Biochemist: The target is an AAA domain-containing protein from Actinomycetes.

Target sequence: MARRVAMVNNKGGVGKSGTTVRLAEGLAKAGKRVFVVDMDPQGNSSQMFGWHYDPAKKQPTISQAIKANTDSDALGSAREVFQPIAWTCDYAERISIAPARLPLENRMSEAGIAGAWRRLEKALDGVDDAVDYTLIDCPPSLFHLTQLGLAAAHDAVIVTEADFYSIEGAKRVRDFIEHKAPKDLANPGLSIRGVIINRYKDTVRQNEQRDSIRRIFGPLVWDPTVKFIEQLATSNNNGISLDESKGDRLPEIRATYELLTQTFLKEIPHP

Starting nanobody: QVQLVESGGGLVQPGRSLRLSCAASGYSRKIVIMAWYRQAPGKQRELVASILDSGRIYYADSVKGRFTISRDNGKNTVYLQMNSLKPEDTAVYYCNVNPTNYWGQGTQVTVSS

A model of the two together, with the target as the first chain:
Amino acid sequence: MARRVAMVNNKGGVGKSGTTVRLAEGLAKAGKRVFVVDMDPQGNSSQMFGWHYDPAKKQPTISQAIKANTDSDALGSAREVFQPIAWTCDYAERISIAPARLPLENRMSEAGIAGAWRRLEKALDGVDDAVDYTLIDCPPSLFHLTQLGLAAAHDAVIVTEADFYSIEGAKRVRDFIEHKAPKDLANPGLSIRGVIINRYKDTVRQNEQRDSIRRIFGPLVWDPTVKFIEQLATSNNNGISLDESKGDRLPEIRATYELLTQTFLKEIPHP
Amino acid sequence: QVQLVESGGGLVQPGRSLRLSCAASGYSRKIVIMAWYRQAPGKQRELVASILDSGRIYYADSVKGRFTISRDNGKNTVYLQMNSLKPEDTAVYYCNVNPTNYWGQGTQVTVSS
Repeated sequence: MARRVAMVNNKGGVGKSGTTVRLAEGLAKAGKRVFVVDMDPQGNSSQMFGWHYDPAKKQPTISQAIKANTDSDALGSAREVFQPIAWTCDYAERISIAPARLPLENRMSEAGIAGAWRRLEKALDGVDDAVDYTLIDCPPSLFHLTQLGLAAAHDAVIVTEADFYSIEGAKRVRDFIEHKAPKDLANPGLSIRGVIINRYKDTVRQNEQRDSIRRIFGPLVWDPTVKFIEQLATSNNNGISLDESKGDRLPEIRATYELLTQTFLKEIPHP
Repeated sequence: QVQLVESGGGLVQPGRSLRLSCAASGYSRKIVIMAWYRQAPGKQRELVASILDSGRIYYADSVKGRFTISRDNGKNTVYLQMNSLKPEDTAVYYCNVNPTNYWGQGTQVTVSS
């Protein structure tokens, strides 16, 4: 039975999709089998795994699996959506992607319909039993698509930057998970297991904001802080693994995510 | 109904130690974070220490090296060992649990000669 983890924040541009992808990579390098569900209509994590929509193949995406549950329970409808990733490193075979495209936006019309927030959970039913972790890359909002991810998840990890608006977004996510998800999503078991500080620049102002995050979230804050490094952004844009990437900062980036992966495994264990 | 029962407060001389405990009962959710806060007269309540069910810990700078937080997950009990107490540590100490943000009634700690 996979442990399902929602990757969240209520502010765009904090690098959440890239963090999701690099954690999936770290877990796969550690020998774990990982599913990734892209719940953002922009498809950023799908693209970072090298996935491209081919209309001739009529590939299903996560939107179809969710839609299948609108009139009746189509439990496990996501089974045929998971696909291999395009990376060429040896651990790539341990990662599968349920990709997203722009039509995923059409699921937002289901907001407010009784039980609609459970349709991703139903789509995943029995599908991820044989993997260790399912990472759900939520869009940068607390609207319906994120609520689908939170309702399906056992745990949440918040991704933030060391700036005022990102911190306020992270606090709103925590408030929602702690005060609304138990009743509104019927998911009282959902807990926040980590806060990752991303795109960090070693300035006085950002050091002060990082200290503030540590006071606000306490022991939930993971180490190390992920620095802003242009070569990481290049690897993300190229849709390749860190092992396929080139640059003199790549060893530092790999070491950062190895340590974050070790924290992930400790805080979100799977038997 | 959720109850948090604090104990271990009292009056002590500077340099001495106290051990606080707080037992939580009656909750329906898993307690993820157990924490100690304190409030001195005329000041805002401040976080002293907090601990996750996994054992990860946060300490406020003012207490690092002097205070030790621990918990017993089987008993849903959190402890605060307070060593090398100073007059500045005088406050009402509150137990807090999350999620659901429940608070105890508080226990007075007074550090005075």

Structural biologist: All the structures and binding effects here are predicted by computation, not measured in a laboratory.

Biochemist: Numbering each chain sequentially, what does Tyr58Trp do in the nanobody's CDR2?

Structural biologist: It is level with the parent by the score. Tyr58 lies against the target's Arg214, Arg215, Gly218 and Pro219, where a helix gives way to a loop. Tryptophan keeps those contacts and adds a hydrogen bond to the Arg214 backbone, with no evident benefit. Either aromatic ring seems to suit, and tyrosine stays.

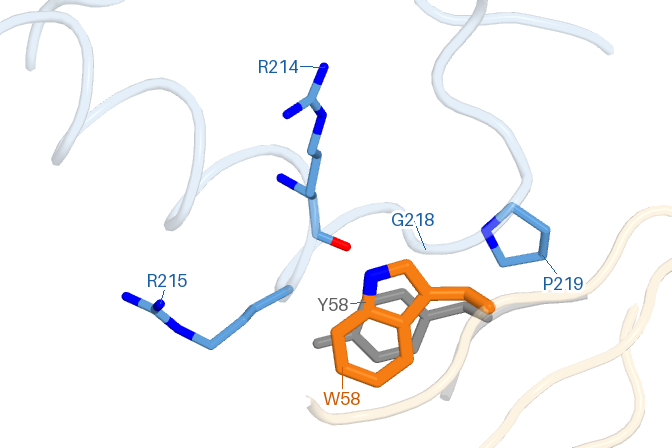
Tyr58Trp beside the target's Arg214, Arg215, Gly218 and Pro219, with the old side chain gray, the new one orange and target residues blue. Here and below, any dashes link polar atoms that lie close in one sampled model; some don't hold up in repeat predictions, and the text doesn't count them.

Biochemist: What about Ile33Ala, in CDR1?

Structural biologist: That mutant is far inferior by the score. Ile33 rests on Leu220 in a target loop, while the alanine version cannot be placed reliably on the target. A lone methyl group probably leaves that hydrophobic contact unfilled.

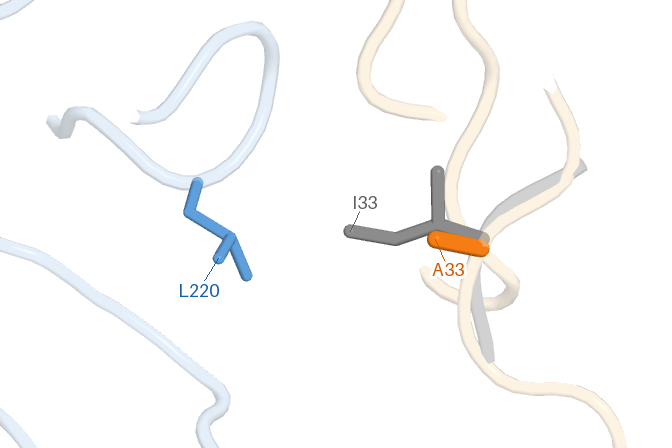
Ile33Ala near the target's Leu220, with the mutant overlaid on the parent's pose.

Biochemist: And Arg29Ile, in the same loop?

Structural biologist: By the score, it is much inferior. Arg29 hydrogen-bonds to the backbone of the target's Glu178 and Pro188, and leans on that proline. The mutant has no dependable predicted arrangement. Isoleucine is shorter and its side chain cannot donate hydrogen bonds, which plausibly costs the nanobody an anchor.

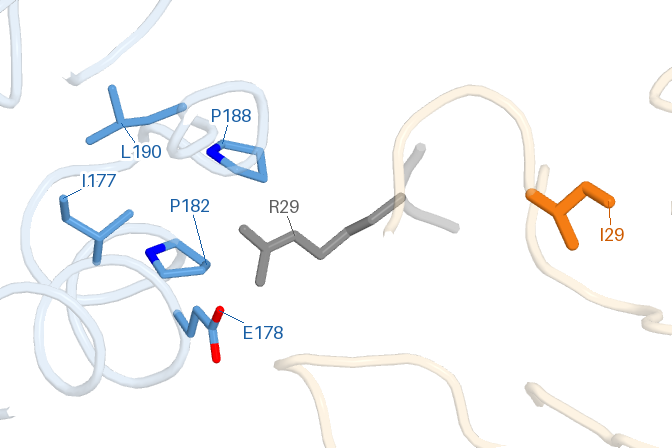
Arg29Ile superimposed on the parent's pose, near the target's Ile177, Glu178, Pro182, Pro188 and Leu190.

Biochemist: How does Ser50Phe fare in CDR2?

Structural biologist: It is inferior by the score, and by a wide margin. The small Ser50 sits against the target's Pro219, and with phenylalanine the prediction settles on no convincing complex. I suspect there is too little room for the ring. The starting design remains the parent.

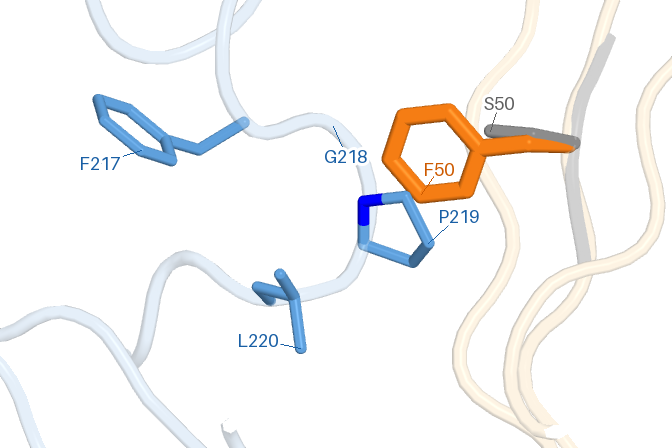
Ser50Phe overlaid on the parent's pose, beside the target's Phe217, Gly218, Pro219 and Leu220.

Biochemist: What happens with Asn98Arg and Pro99Leu together in CDR3?

Structural biologist: This mutant is superior by the score and becomes the parent. Asn98 only grazes the target's Glu178, whereas arginine lies against it, forms a salt bridge and hydrogen-bonds to the target's Leu190 backbone. Pro99 also contacts Glu178, but leucine instead meets the target's helical residues Arg174 and Phe217.

Elsewhere, the nanobody's Arg29 gains a salt bridge to Glu178, its Ile33 reaches Pro219, and its framework Leu47 meets Arg215. Charge pairing and hydrophobic packing could both help, but the edits arrive together, so neither gets the credit alone.

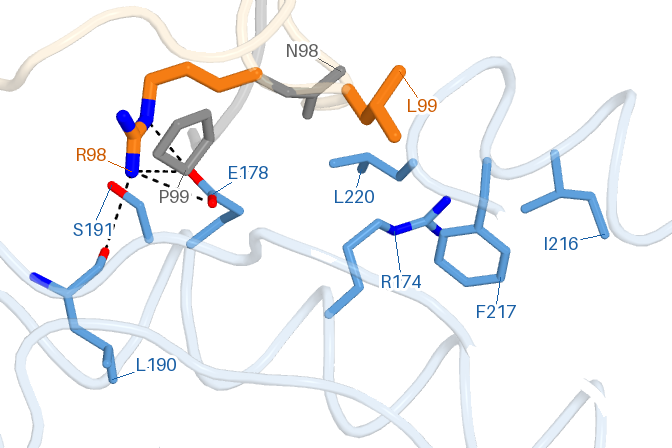
Asn98Arg and Pro99Leu near the target's Arg174, Glu178, Leu190 and Phe217, with the old binder overlaid on the new pose.

Biochemist: How about Val32Leu in CDR1 with Leu99Met in CDR3?

Structural biologist: The pair is far inferior by the score. In the parent, Val32 touches the target's Arg193, and Leu99 touches Arg174 and Phe217. The mutant yields no trustworthy placement. Both edits keep hydrophobic character while changing shape, so a close fit may matter, though I cannot say at which position.

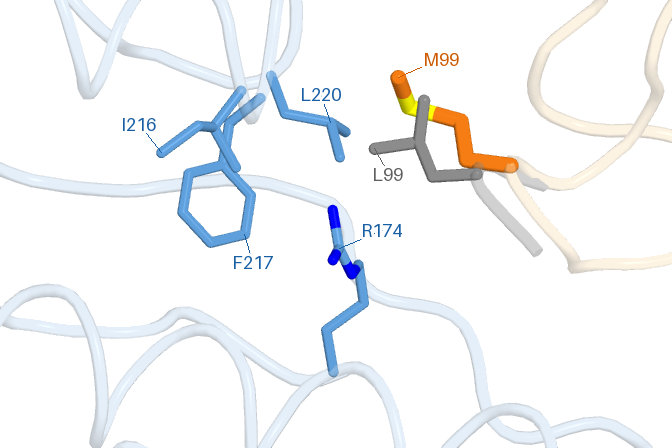
Leu99Met with the target's Arg174, Ile216, Phe217 and Leu220.

Biochemist: What does Thr100Ser do in CDR3?

Structural biologist: It is superior by the score, so it is carried forward. Thr100 sits against Glu178 and His179 on a target helix, while serine, one methyl group smaller, just brushes His179. The contacts do not explain why touching less helps.

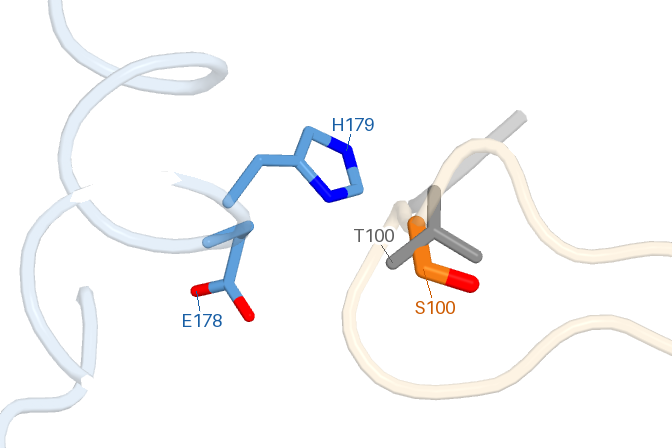
Thr100Ser beside the target's Glu178 and His179.

Biochemist: Suppose Arg98Pro is combined with Ser100Thr.

Structural biologist: The result is much inferior by the score. Arg98 in this parent pairs with the target's Glu178 and hydrogen-bonds to Ser191 and the Leu190 backbone. Neither Pro98 nor Thr100 holds a lasting contact. The nanobody's Leu99 picks up Glu178, but its Arg29 loses backbone hydrogen bonds to Ile177 and Leu190, and its Val32 leaves Arg193.

Threonine is already present in the previous parent, so proline is the likelier main cause. It removes the charge and hydrogen-bond donors while constraining the loop.

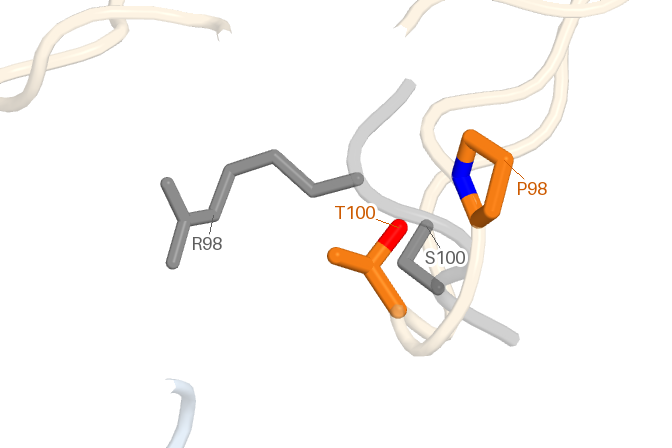
Arg98Pro and Ser100Thr, with the old binder overlaid on the new pose and no target residue near enough to draw.

Biochemist: Back in CDR1, what about Ile33Phe?

Structural biologist: By the score, it is greatly inferior to the parent. Isoleucine touches the target's Pro219 and Leu220, but phenylalanine keeps only Leu220. The nanobody's Arg29 also loses its hydrogen bonds to the Ile177 and Leu190 backbone. Taken with alanine, this suggests the site needs a medium-sized, branched hydrophobic side chain.

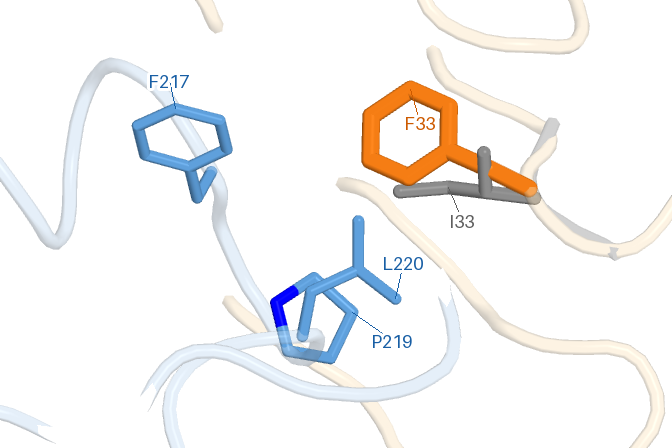
Ile33Phe near the target's Phe217, Pro219 and Leu220.

Biochemist: And Arg98Lys?

Structural biologist: That mutant is far inferior by the score. Lysine makes only glancing contact with the target's Glu178, losing arginine's salt bridge and its hydrogen bonds to Leu190 and Ser191. The nanobody's Arg29 loses its own salt bridge to Glu178 and its backbone hydrogen bonds to Ile177 and Glu178. Positive charge alone appears insufficient. Arginine's flat guanidinium group can engage several partners at once, which may also steady the neighboring loop.

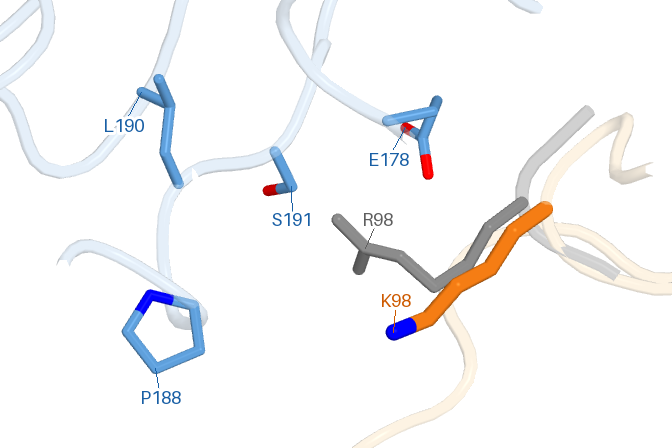
Arg98Lys with the target's Glu178, Pro188, Leu190 and Ser191.

Biochemist: What comes of Ile57Pro in CDR2?

Structural biologist: It is inferior by the score. Both residues make only marginal contact with the target's Pro219, and the losses fall on nearby nanobody residues. Ser50 comes off Pro219, Ser54 loses its hydrogen bond to Glu267, and Arg56 loses one to the Val221 backbone. Proline restricts the backbone and lacks an amide hydrogen, so it may distort the segment that presents them.

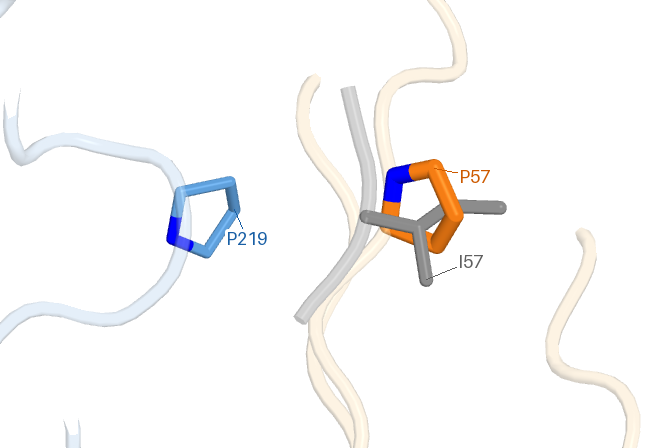
Ile57Pro beside the target's Pro219.

Biochemist: How does Arg98Tyr compare?

Structural biologist: It is inferior by the score, and substantially so. Tyrosine scarcely reaches the target's Glu178 and reproduces none of arginine's polar contacts. In CDR1, Arg29 loses its hydrogen bond to the Ile177 backbone, Val32 leaves Arg193, and Ile33 leaves Pro219. Together with proline and lysine, this suggests position 98 needs both arginine's charge and its hydrogen-bonding geometry.

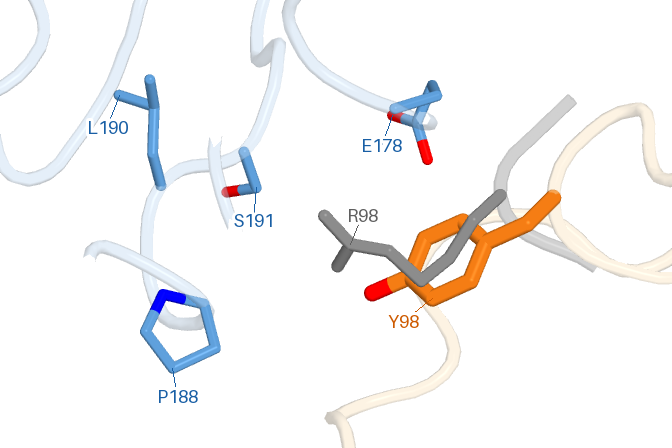
Arg98Tyr near the target's Glu178, Pro188, Leu190 and Ser191.

Biochemist: What about Lys30Pro in CDR1?

Structural biologist: By the score it is superior, and it becomes the parent. Lys30 puts a positive charge close to the target's Arg193, which is also positive. Proline removes that charge and nestles against Gly189 in the same target loop. Relief of repulsion, the new contact and a stiffer CDR1 could each contribute.

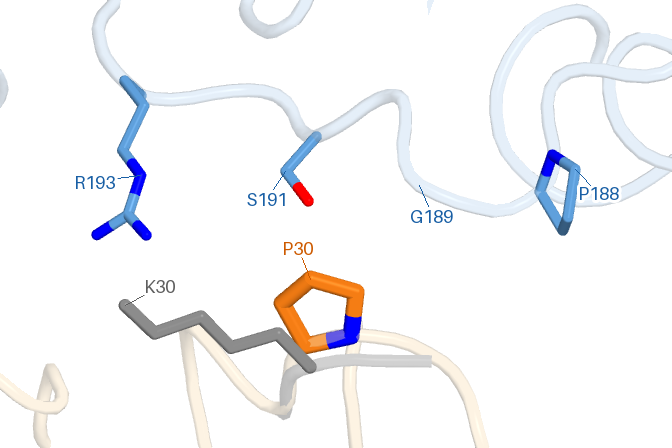
Lys30Pro with the target's Pro188, Gly189, Ser191 and Arg193.

Biochemist: And Ser50Thr with Asp53Glu, both in CDR2?

Structural biologist: This mutant is far inferior by the score. Thr50 still touches the target's Pro219, and Glu53 keeps the salt bridge to Arg193 while shedding aspartate's unfavorable proximity to Glu267. However, the nanobody's Ile33 loses Pro219, its Leu47 loses Arg215, and its Tyr58 loses Arg214. Each edit adds a carbon, perhaps nudging the surfaces apart, but their effects cannot be separated.

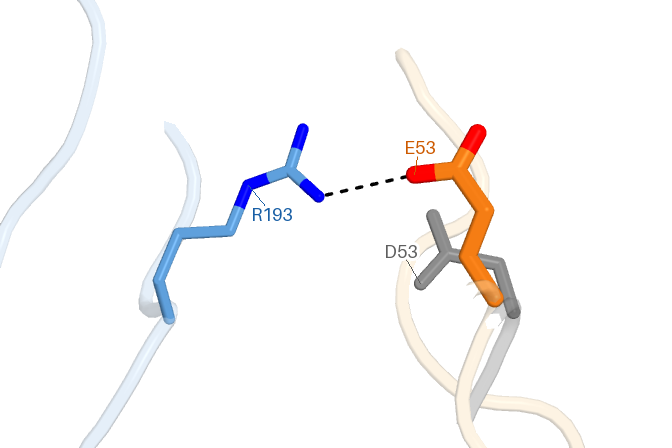
Asp53Glu beside the target's Arg193.

Biochemist: What about Val32Thr in CDR1 with Ser50Ile in CDR2?

Structural biologist: They leave the design much inferior by the score. The parent's Val32 and Ser50 touch the target's Arg193 and Pro219 respectively, while the mutant has no credible predicted complex. Threonine makes a nonpolar side chain polar, and isoleucine adds bulk, so either could be responsible. Every enlargement of Ser50 accompanies a large drop, consistent with a tight space, although only phenylalanine appears on its own.

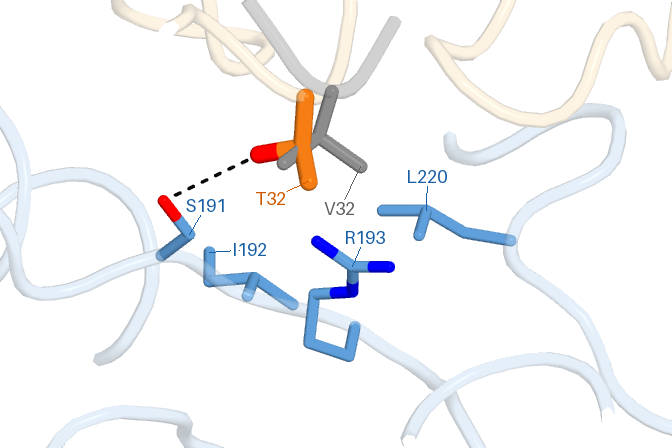
Val32Thr near the target's Ser191, Ile192, Arg193 and Leu220.

Biochemist: Which design comes out best overall?

Structural biologist: The one carrying Lys30Pro, Asn98Arg, Pro99Leu and Thr100Ser. It is far superior to the starting nanobody by the score, and its interface is predicted with confidence.

Final nanobody: QVQLVESGGGLVQPGRSLRLSCAASGYSRPIVIMAWYRQAPGKQRELVASILDSGRIYYADSVKGRFTISRDNGKNTVYLQMNSLKPEDTAVYYCNVRLSNYWGQGTQVTVSS

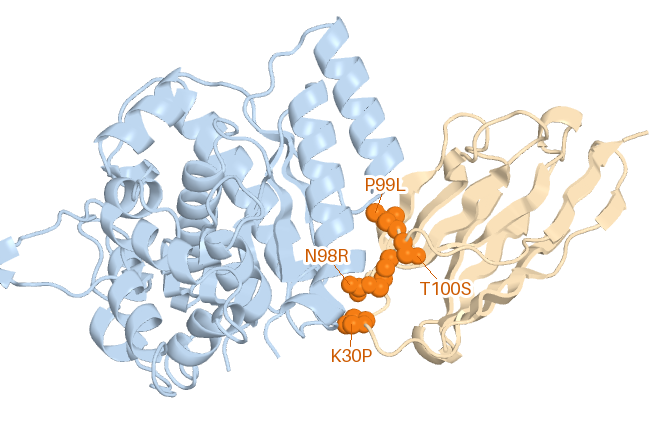
The whole final complex, with the target pale blue, the binder pale orange and the side chains that differ from the start as orange spheres.

Biochemist: So what does this target want from a binder?

Structural biologist: The predictions favor arginines at binder positions 29 and 98, both pairing with the target's Glu178 and hydrogen-bonding to nearby backbone. They also favor a close fit around the target's Pro219 and Leu220, with isoleucine at 33, a small serine at 50, and tyrosine or tryptophan at 58. Proline at 30 and serine at 100 are preferred to lysine and threonine.

The modelled interface also uses the binder's Leu99 against Arg174 and Phe217, Val32 and Asp53 at Arg193, Leu52 on Pro219 and Leu220, and Ser54 and Arg56 at Glu267, though no single edit isolates their contributions.

The predictions argue against replacing the arginine at 29 or 98, shrinking or enlarging Ile33, adding bulk at 50, placing proline at 57, and, more tentatively, bringing positive charge close to the target's Arg193.